User: The target is a bacteriocin immunity protein: MVGMAEPNLESLIKDLYNHARHDLSEDLVAALLETAKKLPTTNEQLQAVRLSGLVNRELLLNPKHPAPELLNLARFIKREEAKYRGTATSALMYEELFKML

The starting binder is a nanobody: QVQLQESGGGLEQAGDSLRLSCAASGLTDSIDIMGWFRQAPGKEREFVAYIVDVFDDTYYTNSVKGRFTISRDNAKNTVYLQMNSLKPEDTAVYYCARTRRVRDLDREERYNYWGQGTQVTVSS

In silico complex, binder last:
């Protein structure tokens, strides 16, 4: 594992799109494209969290054999959700406090 | 209002090359997929190629693979169709089209905006 490049959200959504897109729901395909366009100018963790619902729905729709790329994306999103909830919650609390002052 | 303007059509000899351009203006959405279709005399309009504006995703109908290349210049909001090794069978009116759909992009009914077309004639 050491020495392998860490996957980022862009590479994960590109891999999923390129290898499996016509097996995915149209809503997820559109979300992958939208996310790819926004990533250069937006927070990666926030974008990953925004995909969570659609990715989870895709996994539940009937994947006897989910695409490996979908599983890879899902694992990345779950990891980022844990990090983001802790970080984003703290940042949002401080920002709301400053607004109240 | 979305507008598409094709240019670059003309008369060519078989084996020659030609580049079509499609300048797009108007509505800009987050999803912006463009394609080329063609209609030969007496035939239905058929898919040629599409390009997605991310991932360098392109797709071609079988009869043009290896000869035609679709490309996009996002700064100019222009899509190109480079047509090499032209054949008389490539003779048609070529249409540029634009869609916000993300599936079944080789089907013309998915495309919401169309240019007026440019004539390509390839003589033997």

Where do they meet?

Model: On a mostly helical face of the target, including Ile13, Lys14, Tyr17, Asn18 and Arg21, the loop residues Leu24 and Ser25, and a stretch from Glu26 to Lys37. Numbering runs sequentially along each chain, without an antibody scheme. Every structure and binding outcome here is computed, not measured.

User: If we put tyrosine in place of Asp57 in the binder's CDR2, does its hold change?

Model: Yes, it is predicted to loosen. Asp57 rests against the target's Tyr17, hydrogen-bonds to it and forms a salt bridge with Arg21. The variant has no reliable modelled pose, but losing the negative charge is a likely cause.

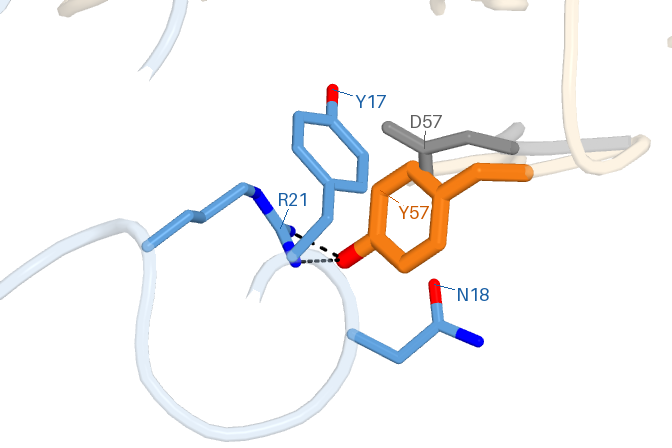
Tyrosine in place of Asp57 near Tyr17, Asn18 and Arg21, with the old side chain gray, the new one orange and target residues blue. Each close-up shows one of several predicted models, with close polar atoms joined by dashes; the description keeps to bonds found in a majority of the models.

User: I need something at least as good as the running best. Does valine in place of Arg101 clear that bar?

Model: Yes, it is predicted to match it. Both side chains at this CDR3 position only graze the target's Glu26, and the binder's Ile31 loses contact with Glu34 at no evident cost. Without a gain, the mutation is not kept.

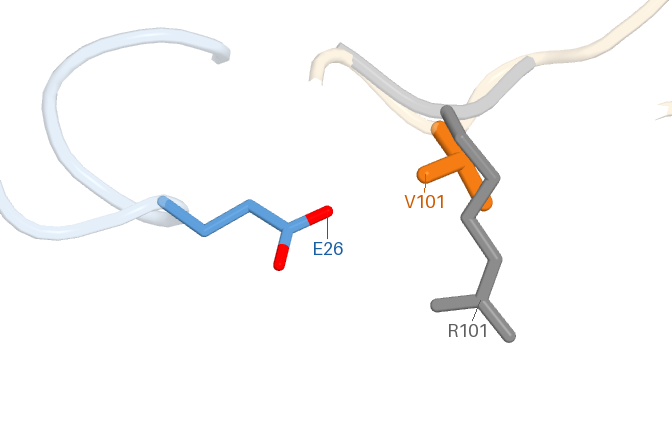
Valine in place of Arg101, with the target's Glu26.

User: What's the verdict on isoleucine in place of Val54?

Model: Indifferent: no real predicted change. This CDR2 residue trades the target's Ala36 for Leu33 and Lys37, while the binder's Val102 gains a backbone hydrogen bond to Glu26. Either branched hydrophobic side chain seems to serve.

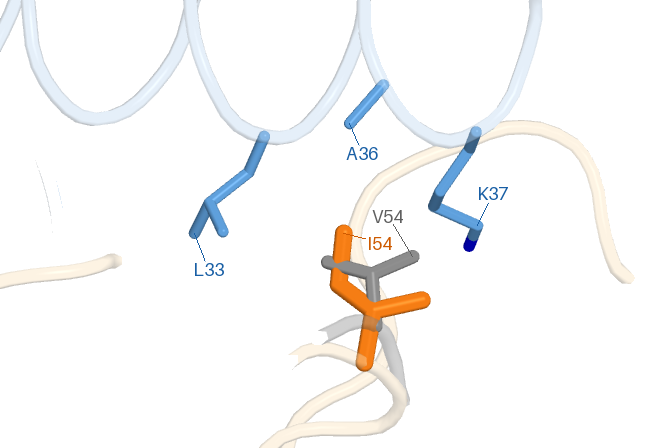
Isoleucine in place of Val54, with the target's Leu33, Ala36 and Lys37.

User: How does isoleucine in place of Asp29 look?

Model: Unremarkable, with predicted binding unchanged. Either residue merely brushes the target's Lys37 from CDR1. Elsewhere, the binder's Val102 gains the backbone bond to Glu26, and its Arg103 loses a hydrogen bond to Arg21's backbone.

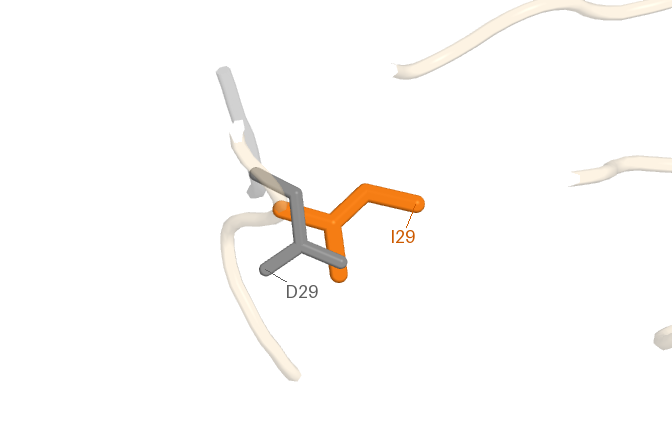
Isoleucine in place of Asp29, with no target residue near enough to draw.

User: With leucine in place of Ile31, does the binder hold on differently?

Model: Not really, in the prediction. This CDR1 residue shifts from the target's Ala30 and Glu34 to Leu33. The binder's Val102 again bonds to Glu26, but its Asp53 stops leaning on Lys37 and its Arg103 loses the bond to Arg21. The changes appear to cancel.

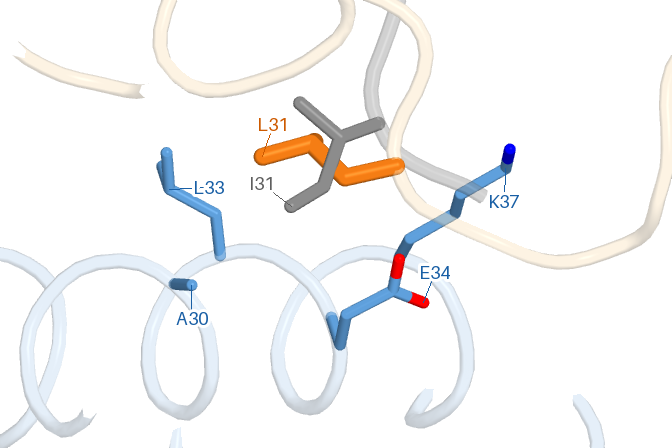
Leucine in place of Ile31, with the target's Ala30, Leu33, Glu34 and Lys37.

User: Is glycine in place of Ser30 at least as good as the running best?

Model: Yes, the two are predicted to be level. This CDR1 position hydrogen-bonds to the target's Lys37 through its backbone, which glycine does too.

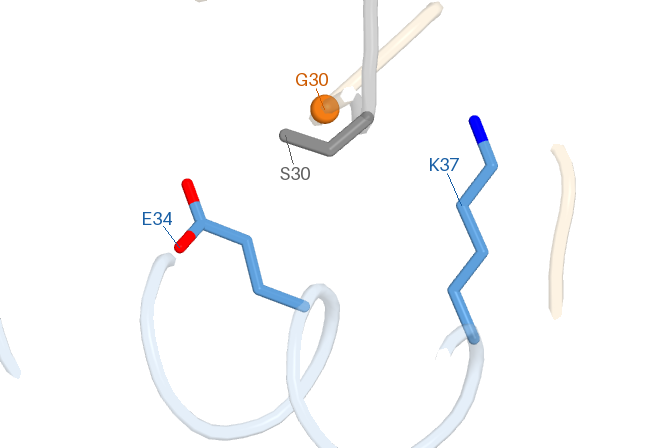
Glycine in place of Ser30, with the target's Glu34 and Lys37.

User: And the verdict on proline in place of Ser30?

Model: Indifferent, by prediction. Proline keeps the backbone bond to the target's Lys37 and meets Glu34, while the binder's Ile31 loses that same contact. Both flexible and rigid residues seem tolerated here.

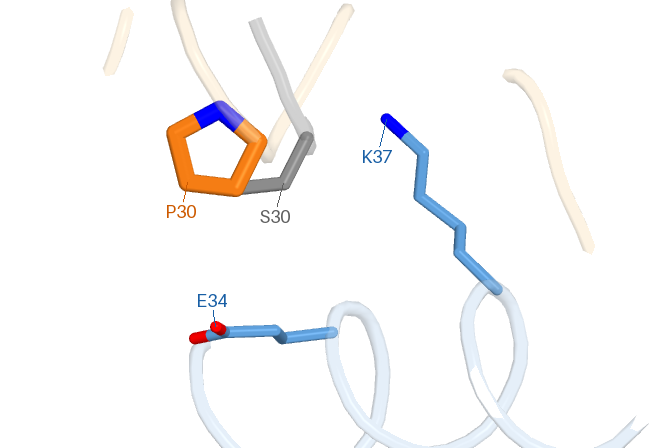
Proline in place of Ser30, with the target's Glu34 and Lys37.

User: How does glycine in place of Arg103 look?

Model: Poor; predicted binding deteriorates. From CDR3, Arg103 hydrogen-bonds to the backbones of the target's Arg21 and Leu24 and lies against Glu26. The variant cannot be placed confidently. Glycine has no side chain to reach these partners and may also loosen the loop.

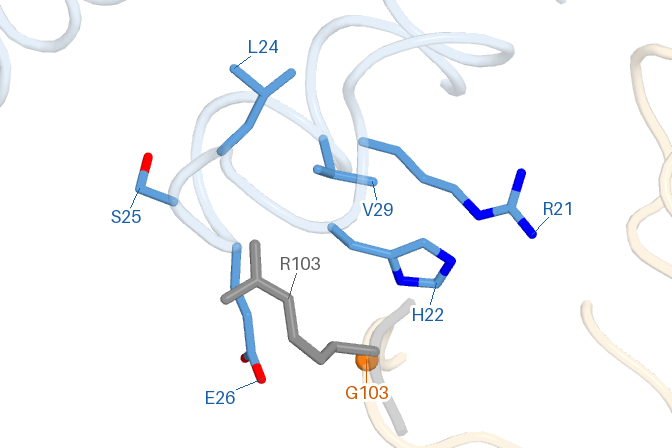
Glycine in place of Arg103, with target residues including Arg21, Leu24 and Glu26.

User: Does isoleucine in place of Asp57 change the hold?

Model: Yes, the modelled hold weakens, and the pose is uncertain. Isoleucine can neither hydrogen-bond to the target's Tyr17 nor pair with Arg21. Together with the tyrosine result, this suggests the carboxylate matters.

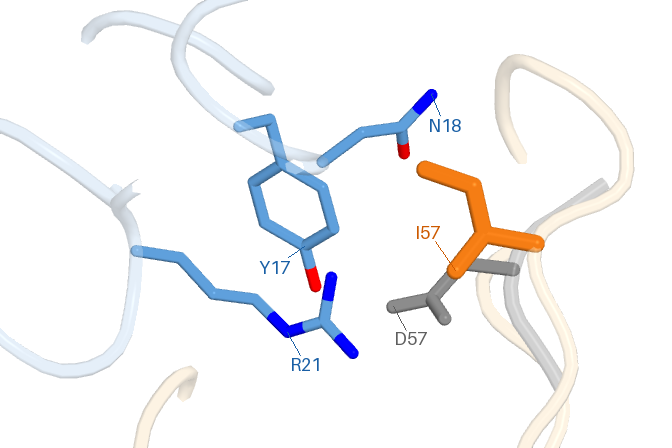
Isoleucine in place of Asp57, with the target's Tyr17, Asn18 and Arg21.

User: Does histidine in place of Phe55 measure up to the running best?

Model: No, it is predicted to fall far short, with no dependable pose. Phe55, in CDR2, nestles among the target's Ile13, Lys14, Tyr17, Leu33 and Ala36. A smaller, more polar ring probably suits that largely hydrophobic patch badly.

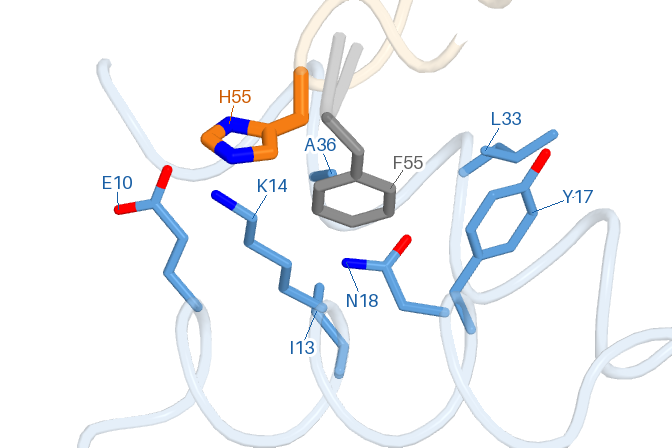
Histidine in place of Phe55, overlaid on the earlier design's pose, with target residues including Ile13, Lys14, Tyr17, Leu33 and Ala36.

User: What's the verdict on tyrosine in place of Val102?

Model: Unfavorable: weaker predicted binding. Val102, in CDR3, fits against the target's Glu26, Val29, Ala30 and Leu33. The variant's placement is unresolved, though a big ring may simply not fit so close to the helix.

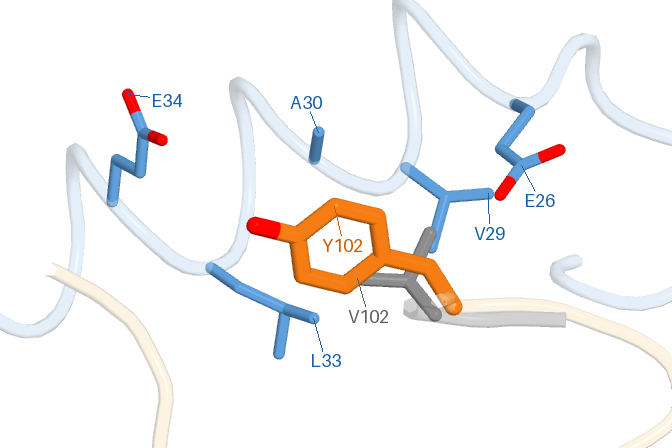
Tyrosine in place of Val102, with the target's Glu26, Val29, Ala30, Leu33 and Glu34.

User: How about isoleucine in place of Val102?

Model: Poor; computed binding drops, again without a trustworthy pose. Isoleucine keeps valine's chemistry and adds just one carbon, so the space against the target's Val29 and Ala30 seems tightly limited.

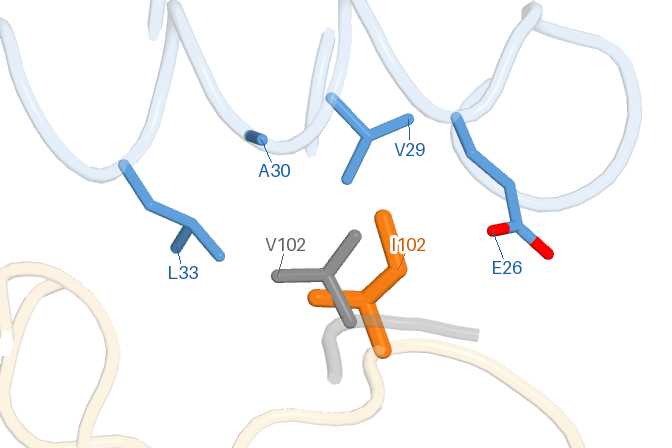
Isoleucine in place of Val102, with the target's Glu26, Val29, Ala30 and Leu33.

User: If we swap in glutamine in place of Arg103, does the hold change?

Model: Yes, it is predicted to hold on better, and this variant becomes the running best. Glutamine keeps the hydrogen bonds to the backbones of the target's Arg21 and Leu24 and still lies against Glu26. Both it and the binder's Val102 add backbone bonds to Glu26, although Val102's also appears in variants that gain nothing. A shorter, neutral hydrogen-bond donor may seat the loop more snugly.

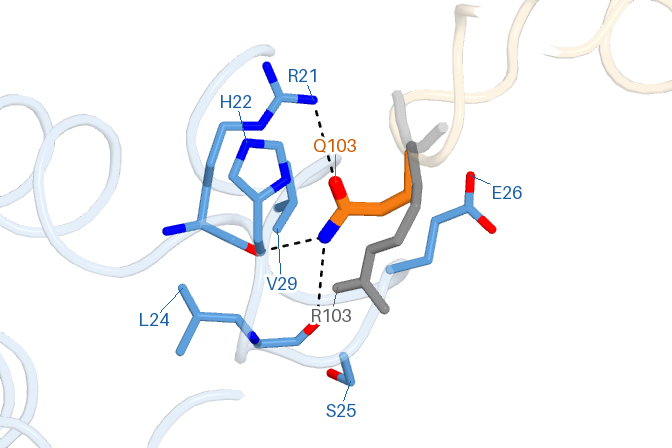
Glutamine in place of Arg103, with target residues including Arg21, Leu24 and Glu26.

User: Does tyrosine in place of Gln103 clear the new bar?

Model: No, its prediction falls short. Tyrosine still bonds to the target's Arg21 and Leu24 and spreads over Ser25, Glu26 and Val29, but the backbone bond to Glu26 goes. The rigid ring may displace the loop, offsetting its wider contact.

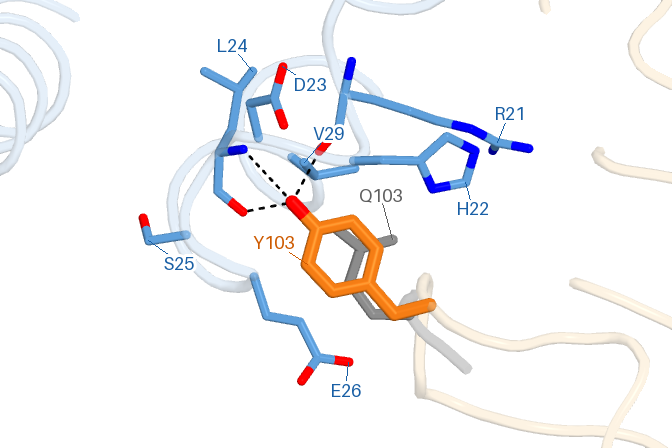
Tyrosine in place of Gln103, with target residues including Arg21, Leu24, Ser25, Glu26 and Val29.

User: What's the verdict on tyrosine in place of Leu105?

Model: Unfavorable: predicted binding weakens. Leu105, in CDR3, only skims the target's Arg21, whereas tyrosine hydrogen-bonds to Tyr17. However, the binder's Val52 loses contact with Leu33, and its Gln103 loses the backbone bond to Glu26. The new bond apparently costs more than it brings.

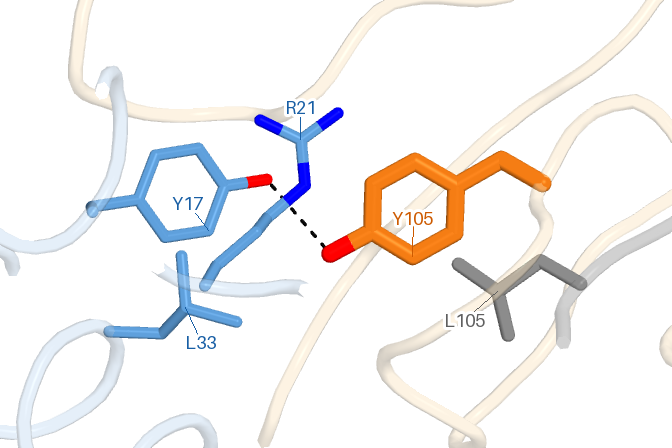
Tyrosine in place of Leu105, with the target's Tyr17, Arg21 and Leu33.

User: How does leucine in place of Asp53 look?

Model: Very poor; predicted binding deteriorates sharply, and no convincing pose emerges. Asp53, in CDR2, sits against the target's Lys37 and forms a salt bridge with it. Leucine cannot pair with that charge, which probably explains the loss.

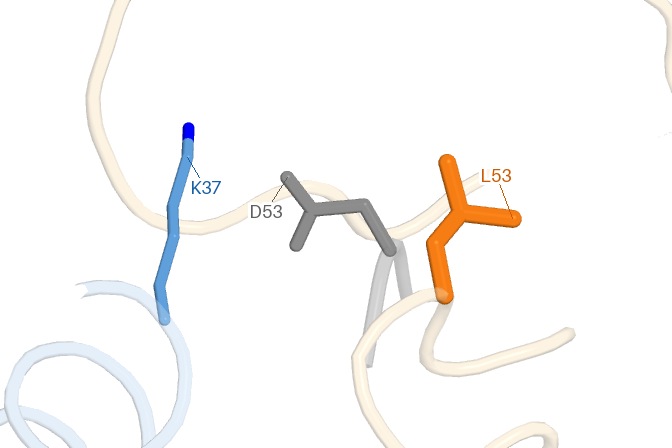
Leucine in place of Asp53, with the target's Lys37.

User: With tyrosine in place of Ile31, does the binder hold on differently?

Model: Yes, the predicted hold improves, making this the running best, with Gln103 retained. In the previous best, Ile31 meets only the target's Ala30; tyrosine spans Ala30, Leu33 and Glu34. The ring covers more of the helix than isoleucine or leucine does, which seems to outweigh two lost backbone bonds, from the binder's Ser30 to Lys37 and its Val102 to Glu26.

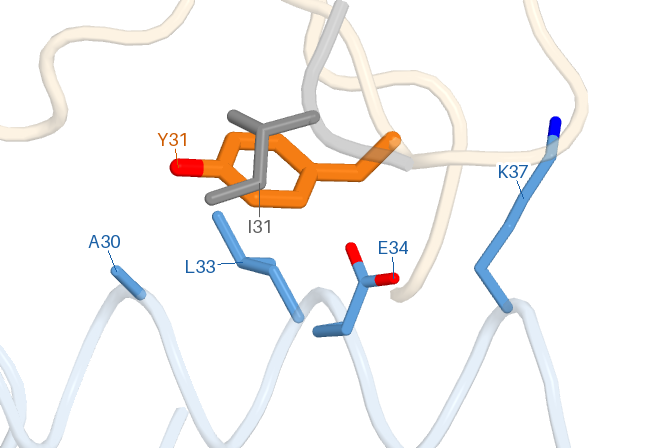
Tyrosine in place of Ile31, with the target's Ala30, Leu33, Glu34 and Lys37.

User: Is glutamine in place of Arg100 at least as good as the running best?

Model: Yes, it is predicted to tie, so the running best stands. Arg100, in CDR3, hardly reaches the target's Glu34, and glutamine makes no lasting contact. The binder's Val102 regains its backbone bond to Glu26, without evident benefit.

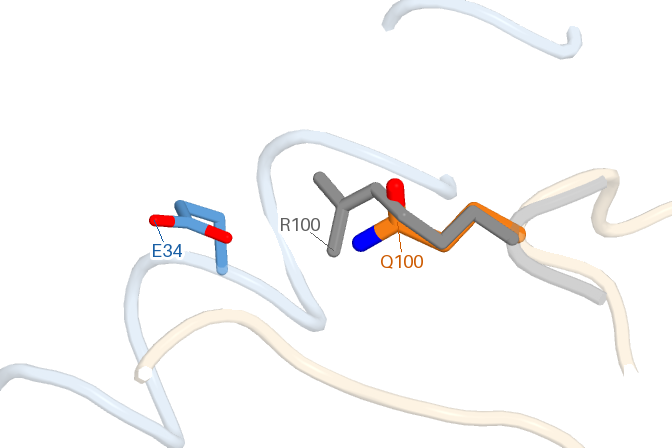
Glutamine in place of Arg100, with the target's Glu34.

User: Which design is best overall?

Model: The one carrying Tyr31 and Gln103: QVQLQESGGGLEQAGDSLRLSCAASGLTDSYDIMGWFRQAPGKEREFVAYIVDVFDDTYYTNSVKGRFTISRDNAKNTVYLQMNSLKPEDTAVYYCARTRRVQDLDREERYNYWGQGTQVTVSS

It is predicted to bind far better than the start, with moderate confidence in the interface. In its final model, the binder's Arg101 and Arg110 form salt bridges with the target's Glu26, Tyr50 and the Val102 backbone hydrogen-bond to Arg21, and Ser30 bonds to Glu34. Gln103 rests against Glu26 without its earlier hydrogen bonds, so those bonds are an uncertain explanation for its benefit.

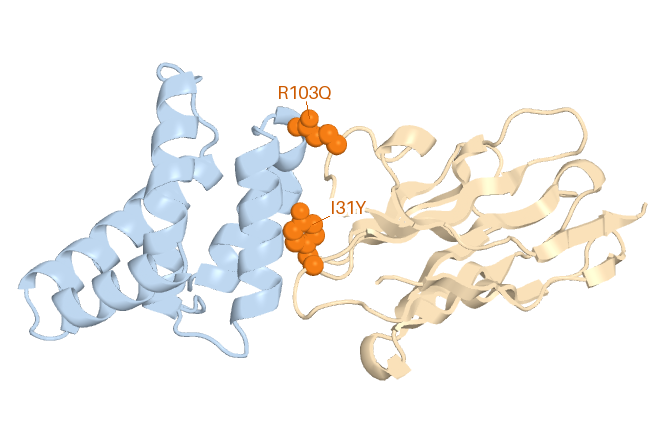
The final complex, with the target pale blue, the binder pale orange and side chains that differ from the start as orange spheres.

User: So what does this target want from a binder?

Model: The predictions favor hydrophobic contact flanked by charge pairs. On the binder, that means phenylalanine at 55 for the patch around the target's Ile13, Tyr17 and Leu33, a compact valine at 102 against Val29 and Ala30, and tyrosine at 31 along Ala30, Leu33 and Glu34. They favor aspartates at 53 and 57, facing the target's Lys37 and Arg21, and glutamine at 103 beside Glu26.

Binder positions 29, 30, 54, 100 and 101 tolerate the substitutions tried. The predictions argue against removing either of those two acidic side chains, putting a more polar ring at 55, enlarging 102, or using glycine at 103 or tyrosine at 103 or 105.